Side-chain swaps in a nanobody against an ABM domain-containing protein

The target was an ABM domain-containing protein: MSQSLESKTGTDGPVTVIKRYTVPADEADYFVEVYQENARIMSTQPGFLRSRLHRPLADAPEVRFVHIAEWTSGTALDKATGNPEWHASLQRMFDDPGLHITSEPASYRVVVELRPS

The starting nanobody, numbered sequentially along its chain, was: EVQLLESGGGEVQPGGSLRLSCAASGFTVSDAHMSWYRQAPGKQREWVSVIRKDGETEYAESVKGRFTISRDNAKNTLYLQMSSLRAEDTAVYYCAKLPDVFSPKMKFYWGQGTLVTVKP

Structure prediction before any mutation:
């Protein structure tokens, strides 16, 4: 039990990035447009597997999006975060007077994985 | 508590050289992707160069072969060696700690900037 869990804890194994964005509802559609450019840049980086941006089913004055991205390794993710085109896209997003976003990023490793039987 | 303090700007003739320094505190410079940006009068801030955590470097096309980014981890300092300077390199140069996608806030940390003037 514990030995199989420990085998999934290394930095060389797959990592998941989960980032929560809080966005005023009237900016939400524009945020999705800006997010797509930033996500496209990351999607070209070695080790990128997939990302999804999730919108809550419930309506609210602030939309709490959840970004979930999968990477082959922590090393690959770290290298991707140094990409200057991606940084320029981030700078444009945060300097945009039409966006008032906050974010709560966290990164995770898989400790339990189940598949369909 | 992150602070970035640039120095080394000044006036220089075309073809001349300058070395910019950025003293960092509040974090270890090798634990971050670090960049130089510049802003010419009336223009948007533009990226110049990056040094990644692992030491790999990249440069904007306009400065390749003329500028070298480096760091001294013992002094916790980022450098930009500029050579073959041209009038279009005139700008305020900013040291930046790049956003960490794993932190609670995704923001750049910027220095005050140091002015480089290349005489016409």
């Amino acid at each position: 039990m514990s030995q199989s869990l420990e085998s999934k804890t290394g930095t060389d194994g797959p990592v998941t990035v989960i980032k929560r964005y809080t966005v005023p509802a009237d900016e939400a559609d524009y945020f999705v447009e800006v997010y797509q450019e930033n996500a496209r840049i990351m999607s070209t980086q070695p080790g990128f597997l997939r990302s999804r941006l999730h919108r809550p089913l419930a309506d609210a004055p602030e939309v709490r999006f959840v970004h979930i991205a999968e990477w082959t390794s922590g090393t690959a993710l770290d290298k991707a975060t140094g990409n200057p085109e991606w940084h320029a896209s981030l700078q444009r997003m945060f300097d945009d007077p039409g966006l008032h976003i906050t974010s709560e990023p966290a990164s995770y490793r898989v400790v339990v994985e189940l598949r369909p039987s | 508590e992150v602070q970035l303090l640039e120095s080394g700007g000044g006036e220089v003739q075309p073809g001349g050289s300058l070395r910019l320094s950025c003293a960092a505190s509040g974090f270890t410079v090798s634990d971050a992707h670090m960049s130089w940006y510049r802003q010419a009068p009336g223009k948007q801030r533009e990226w110049v160069s990056v040094i990644r955590k692992d030491g790999e470097t990249e440069y904007a096309e306009s400065v390749k072969g003329r500028f070298t980014i480096s760091r001294d981890n013992a002094k916790n300092t980022l450098y930009l060696q500029m050579s073959s300077l041209r009038a279009e390199d005139t700008a305020v140069y900013y040291c930046a700690k790049l956003p960490d996608v794993f932190s609670p806030k995704m923001k750049f940390y910027w220095g005050q900037g140091t002015l480089v003037t290349v005489k016409p």

Every structure and binding outcome here came from computation rather than experiment.

The first variant, L98N with F108Y, was predicted to bind less strongly than the starting baseline. In CDR3, Leu98 had packed on target His87, and Phe108 on target His87 and Gln91. The variant gave no reliable pose. Added polarity may have suited this patch poorly, but neither swap could be blamed alone.

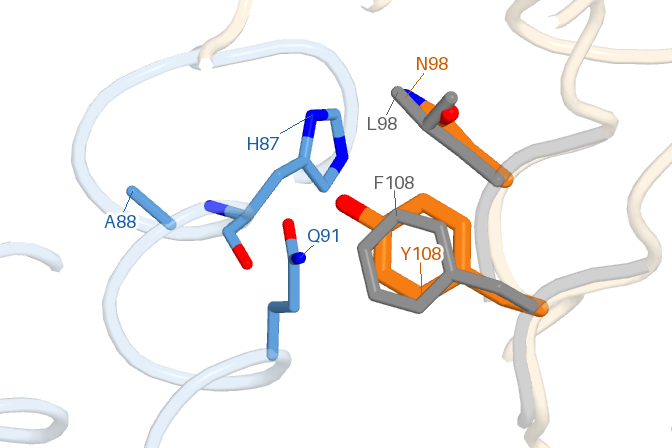
F108Y and L98N laid onto the earlier pose, with old side chains gray, new ones orange, and target His87, Ala88 and Gln91 blue. Only one of the repeated predictions is pictured each time, with dashes for its possible hydrogen bonds; the text goes by what most predictions agree on, which may be fewer bonds.

In predicted binding, the K53R, E58D and K105A variant was improved, and it became the baseline. CDR2 Arg53 kept lysine's salt bridge to target Asp78, while the shorter Asp58 lost contact with target Pro84. Binder position 105 had no steady contact before or after, and CDR3 Phe102 gained target Thr9. These contacts did not clearly explain the improvement.

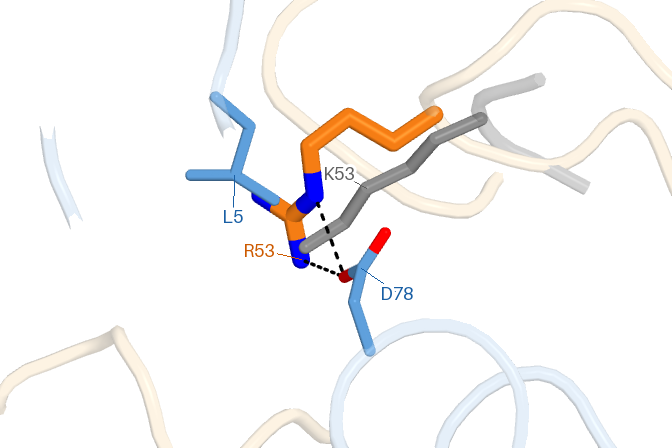
K53R beside target Leu5 and Asp78.

The M106I swap hurt modelled binding. CDR3 Met106 had touched target Lys19, Trp86 and Pro105, whereas isoleucine reached only Pro105. Although binder Asp54 gained a salt bridge to target Lys79, the shorter, branched side chain apparently fitted less well.

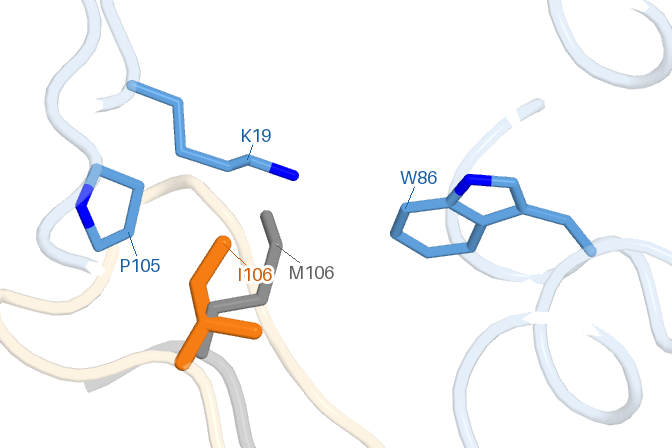
M106I with target Lys19, Trp86 and Pro105.

R53Y, D54S and D100S together brought a large loss in predicted affinity. Binder Arg53 had paired with target Asp78, while binder Asp54 and Asp100 had only grazed target Lys79 and Thr81, respectively. The variant could not be placed with confidence, so removal of the Arg53 charge was only a plausible cause.

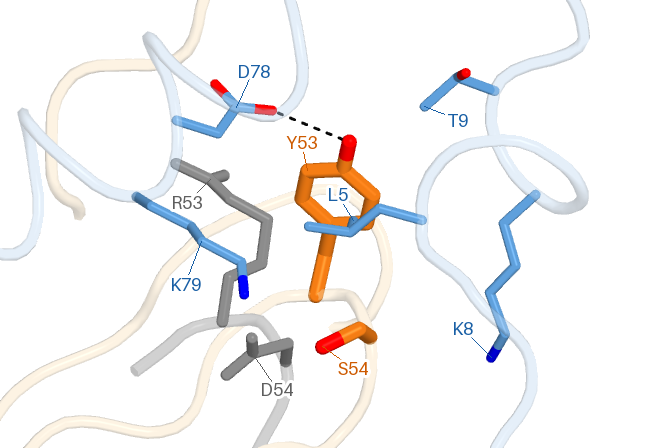
R53Y and D54S near target Lys8, Asp78 and Lys79.

Against the baseline, H33Y with F108Y was predicted to make a poorer binder. CDR1 His33 had hydrogen-bonded to target Asp78 and Thr81, and binder Phe108 had rested on target His87, Leu90 and Gln91. No dependable pose emerged. A bulkier tyrosine may have failed to reproduce histidine's bonds, though F108Y could also have contributed.

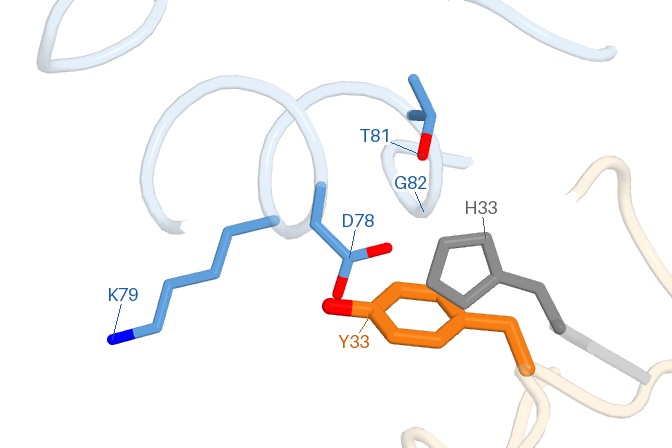
H33Y with target Asp78, Lys79, Thr81 and Gly82.

The R52Q variant was expected to bind far more strongly and became the baseline. CDR2 Gln52 kept arginine's hydrogen bond to the backbone of target Gly82 and added one to target Lys79. A neutral amide probably suited that lysine better than another positive charge. Framework Tyr37 also gained hydrogen bonds and packing with target His87, although binder Pro99 and Phe102 lost some packing.

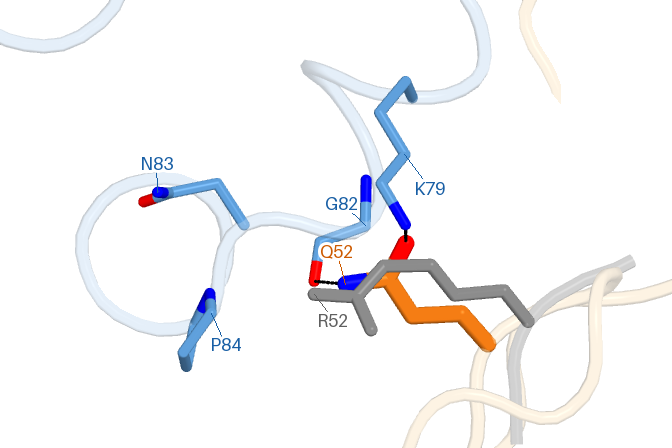
R52Q with target Lys79, Gly82, Asn83 and Pro84.

In computed binding, the S35R, R53M and E56D variant was greatly impaired. Binder Arg53 and Glu56 had formed salt bridges to target Asp78 and Lys79, respectively, and CDR1 Ser35 had just brushed target His87. Without a trustworthy pose, crowding by Arg35 and disrupted charge pairing both remained possible causes.

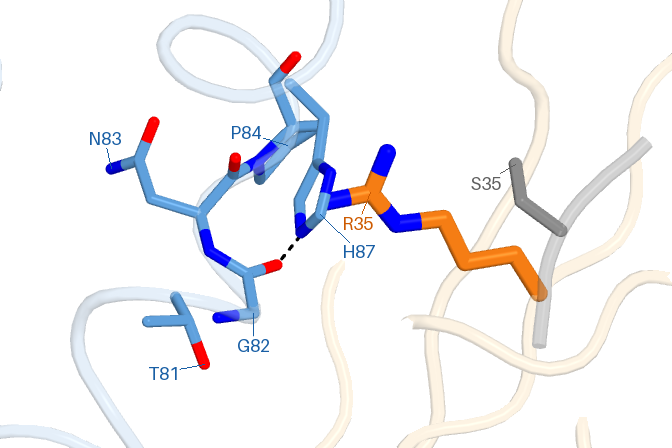
S35R near target Thr81, Gly82, Pro84 and His87.

The L98F swap badly hurt predicted binding. Binder Phe98 still touched target His87 and also reached Gly82, but the pose shifted. Binder Pro99 came against His87, while Tyr37 lost its hydrogen bonds and packing there. The ring was probably too bulky for the space leucine had filled.

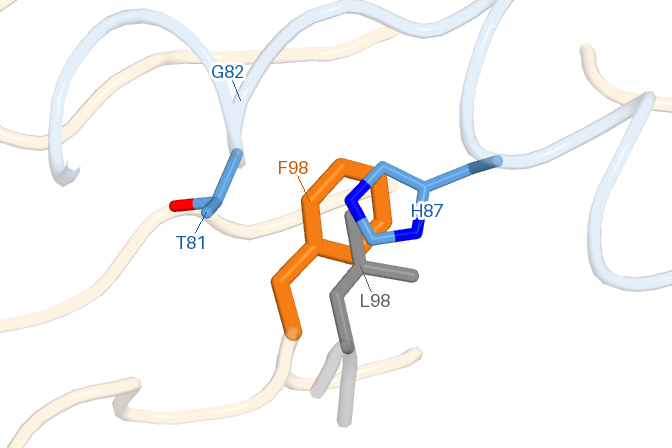
L98F with target Thr81, Gly82 and His87.

D58Y with P99M gave a gain in predicted affinity, and both entered the baseline. Binder Tyr58 packed on target Pro84, as Asp58 by then did. CDR3 Met99 reached target Trp86, where proline had only skimmed target Thr81 and Leu90. A ring against proline and methionine against tryptophan are both favorable pairings, so either swap could have helped.

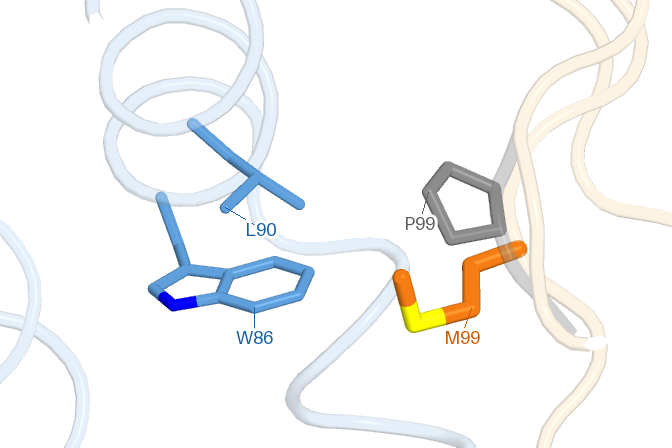
P99M with target Trp86 and Leu90.

Against that baseline, Y58E with M99P was predicted to leave a poorer binder. Binder Glu58 still touched target Pro84, but Pro99 lost target Trp86. Packing regained by binder His33 and Phe108 apparently did not compensate. This step again changed both positions, leaving their contributions unresolved.

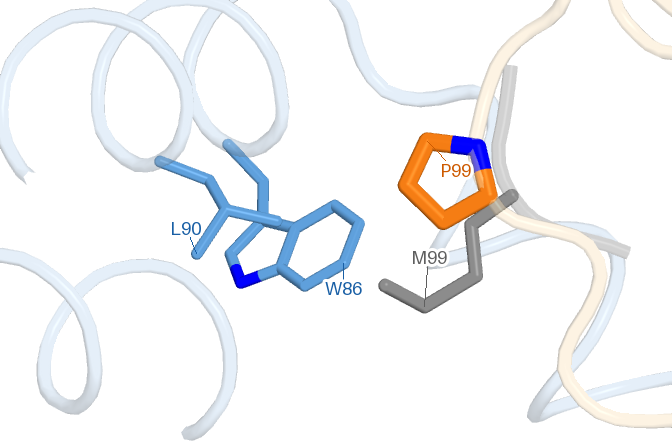
M99P with target Trp86 and Leu90.

The Y58R and V101R variant was expected to bind far less strongly. CDR3 Val101 had nestled against target Leu77, Asp78 and Thr81, with a backbone hydrogen bond to target Ser107. Arg101 merely grazed Asp78, suggesting that a long, charged side chain did not fit. Binder Arg58 kept target Pro84, but the pose moved and Tyr37 lost target His87.

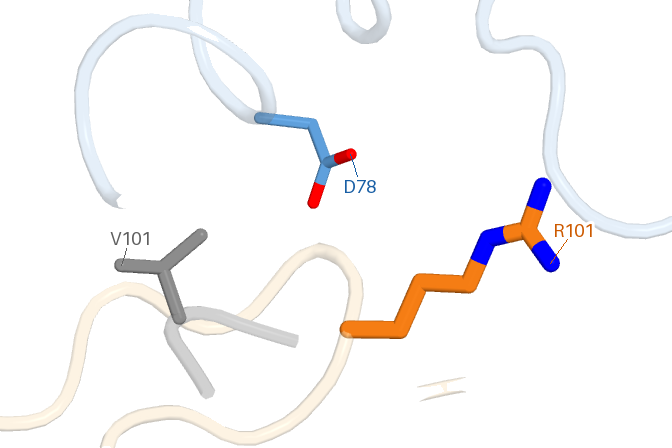
V101R beside target Asp78, with the old binder laid onto the new pose.

In modelled binding, the Q52R, R53K and M106F variant was severely impaired. Binder Gln52 had bonded to target Lys79 and Gly82, Arg53 had paired with target Asp78, and Met106 had lain on target Pro105 and Ala106. No reliable pose was found, but returning a positive charge near Lys79 plausibly contributed.

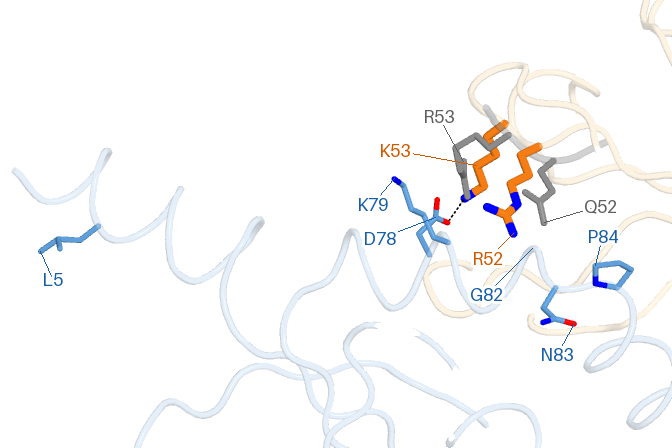
Q52R and R53K near target Asp78, Lys79 and Gly82.

Making just R53K and M106F hurt predicted binding. Binder Lys53 kept the salt bridge to target Asp78, while Phe106 held target Pro105 but lost Ala106. Framework Arg45 also lost its backbone hydrogen bond to target Gln91. The setback was milder than in the preceding step, supporting glutamine at binder position 52.

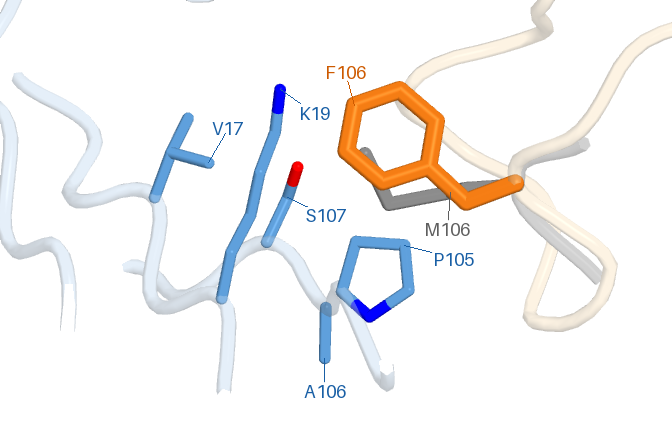
M106F near target Lys19, Pro105 and Ala106.

F102Y with M106R produced a large loss in computed affinity. Binder Phe102 had packed on target Leu5, Thr9 and Gly74; tyrosine kept only Gly74, adding a hydrogen bond to its backbone. Binder Arg106 hardly reached target Pro105, and framework Tyr37 and Trp47 lost packing on target His87. Both swaps added polarity where nonpolar packing had apparently served well.

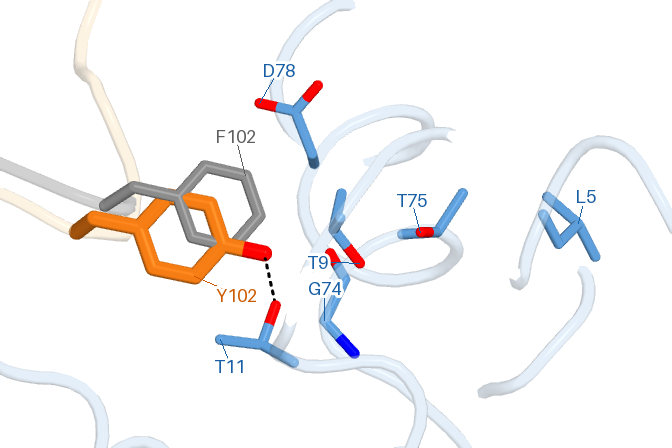
F102Y near target Leu5, Thr9 and Gly74.

Against the baseline, R53K, S103A and M106F were predicted to make a far poorer binder. Binder Lys53 retained target Asp78, but the pose shifted, Phe106 moved onto target Lys19, Leu90 and Phe94, and Tyr37 lost packing on target His87 and Gln91. Only S103A separated this from the milder R53K and M106F variant. Binder Ser103 had no steady target contact and alanine only brushed target Pro105, so the serine may have supported CDR3's shape.

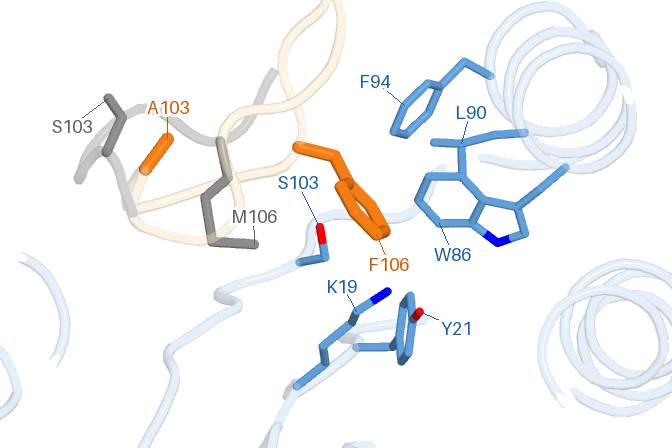
M106F and S103A near target Lys19, Leu90 and Phe94, with the old binder laid onto the new pose.

The V101I and M106I variant was expected to bind much less strongly. Binder Ile101 kept target Leu77 and Thr81 but lost Asp78 and the bond to Ser107. Binder Ile106 touched target Ser103 and Pro105, losing Ala106, and the framework's hold on target His87 loosened. M106I alone had cost less on an earlier baseline, suggesting that extra bulk at binder position 101 added to the damage.

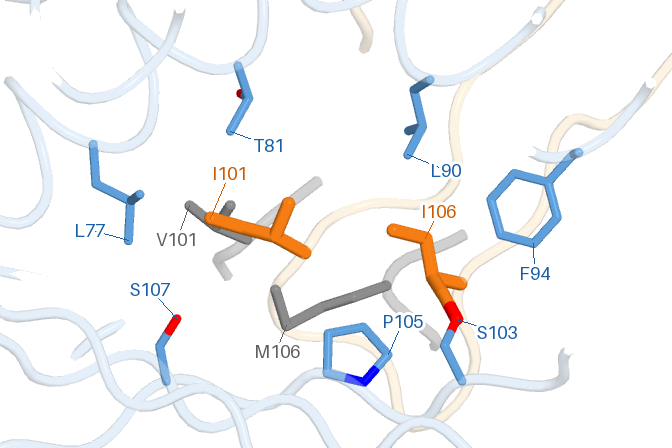
V101I and M106I near target Leu77, Thr81, Ser103, Pro105 and Ser107.

The best design carried R52Q, K53R, E58Y, P99M and K105A, and was predicted to bind far better than the start: EVQLLESGGGEVQPGGSLRLSCAASGFTVSDAHMSWYRQAPGKQREWVSVIQRDGETYYAESVKGRFTISRDNAKNTLYLQMSSLRAEDTAVYYCAKLMDVFSPAMKFYWGQGTLVTVKP

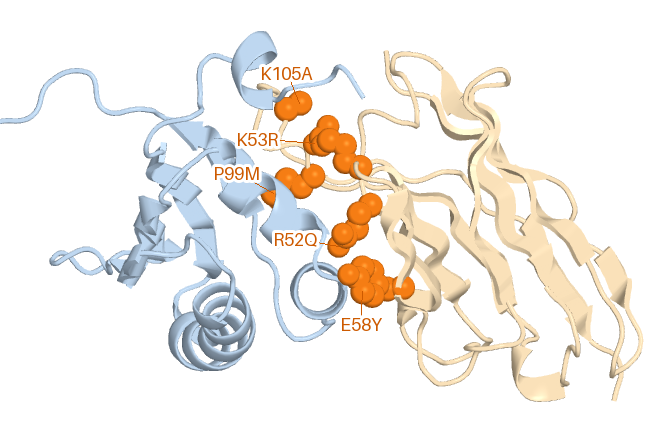
The final complex, with the target pale blue, the binder pale orange and side chains that differ from the start as orange spheres.

Overall, the predictions favored a CDR2 that complemented target Asp78 and Lys79, with positive Arg53 for the former and neutral Gln52 plus acidic Asp54 and Glu56 for the latter. Nearby, binder His33 hydrogen-bonded to the target backbone and Tyr58 covered target Pro84. In CDR3 they favored nonpolar side chains of fitting size: Leu98 and Phe108 on target His87, Met99 on target Trp86, compact Val101 by target Leu77, Phe102 by target Leu5, and flexible Met106 on target Pro105. Several of these preferences rested only on combined swaps.

The predictions argued against arginine at binder position 52, phenylalanine at 98 and isoleucine at 106. They also disfavored combinations that enlarged Val101, replaced binder Ser103, removed the charge at 53 or made the CDR3 packing residues more polar. Framework Tyr37's hold on target His87 appeared worth protecting, since it weakened in every large predicted loss that yielded a pose.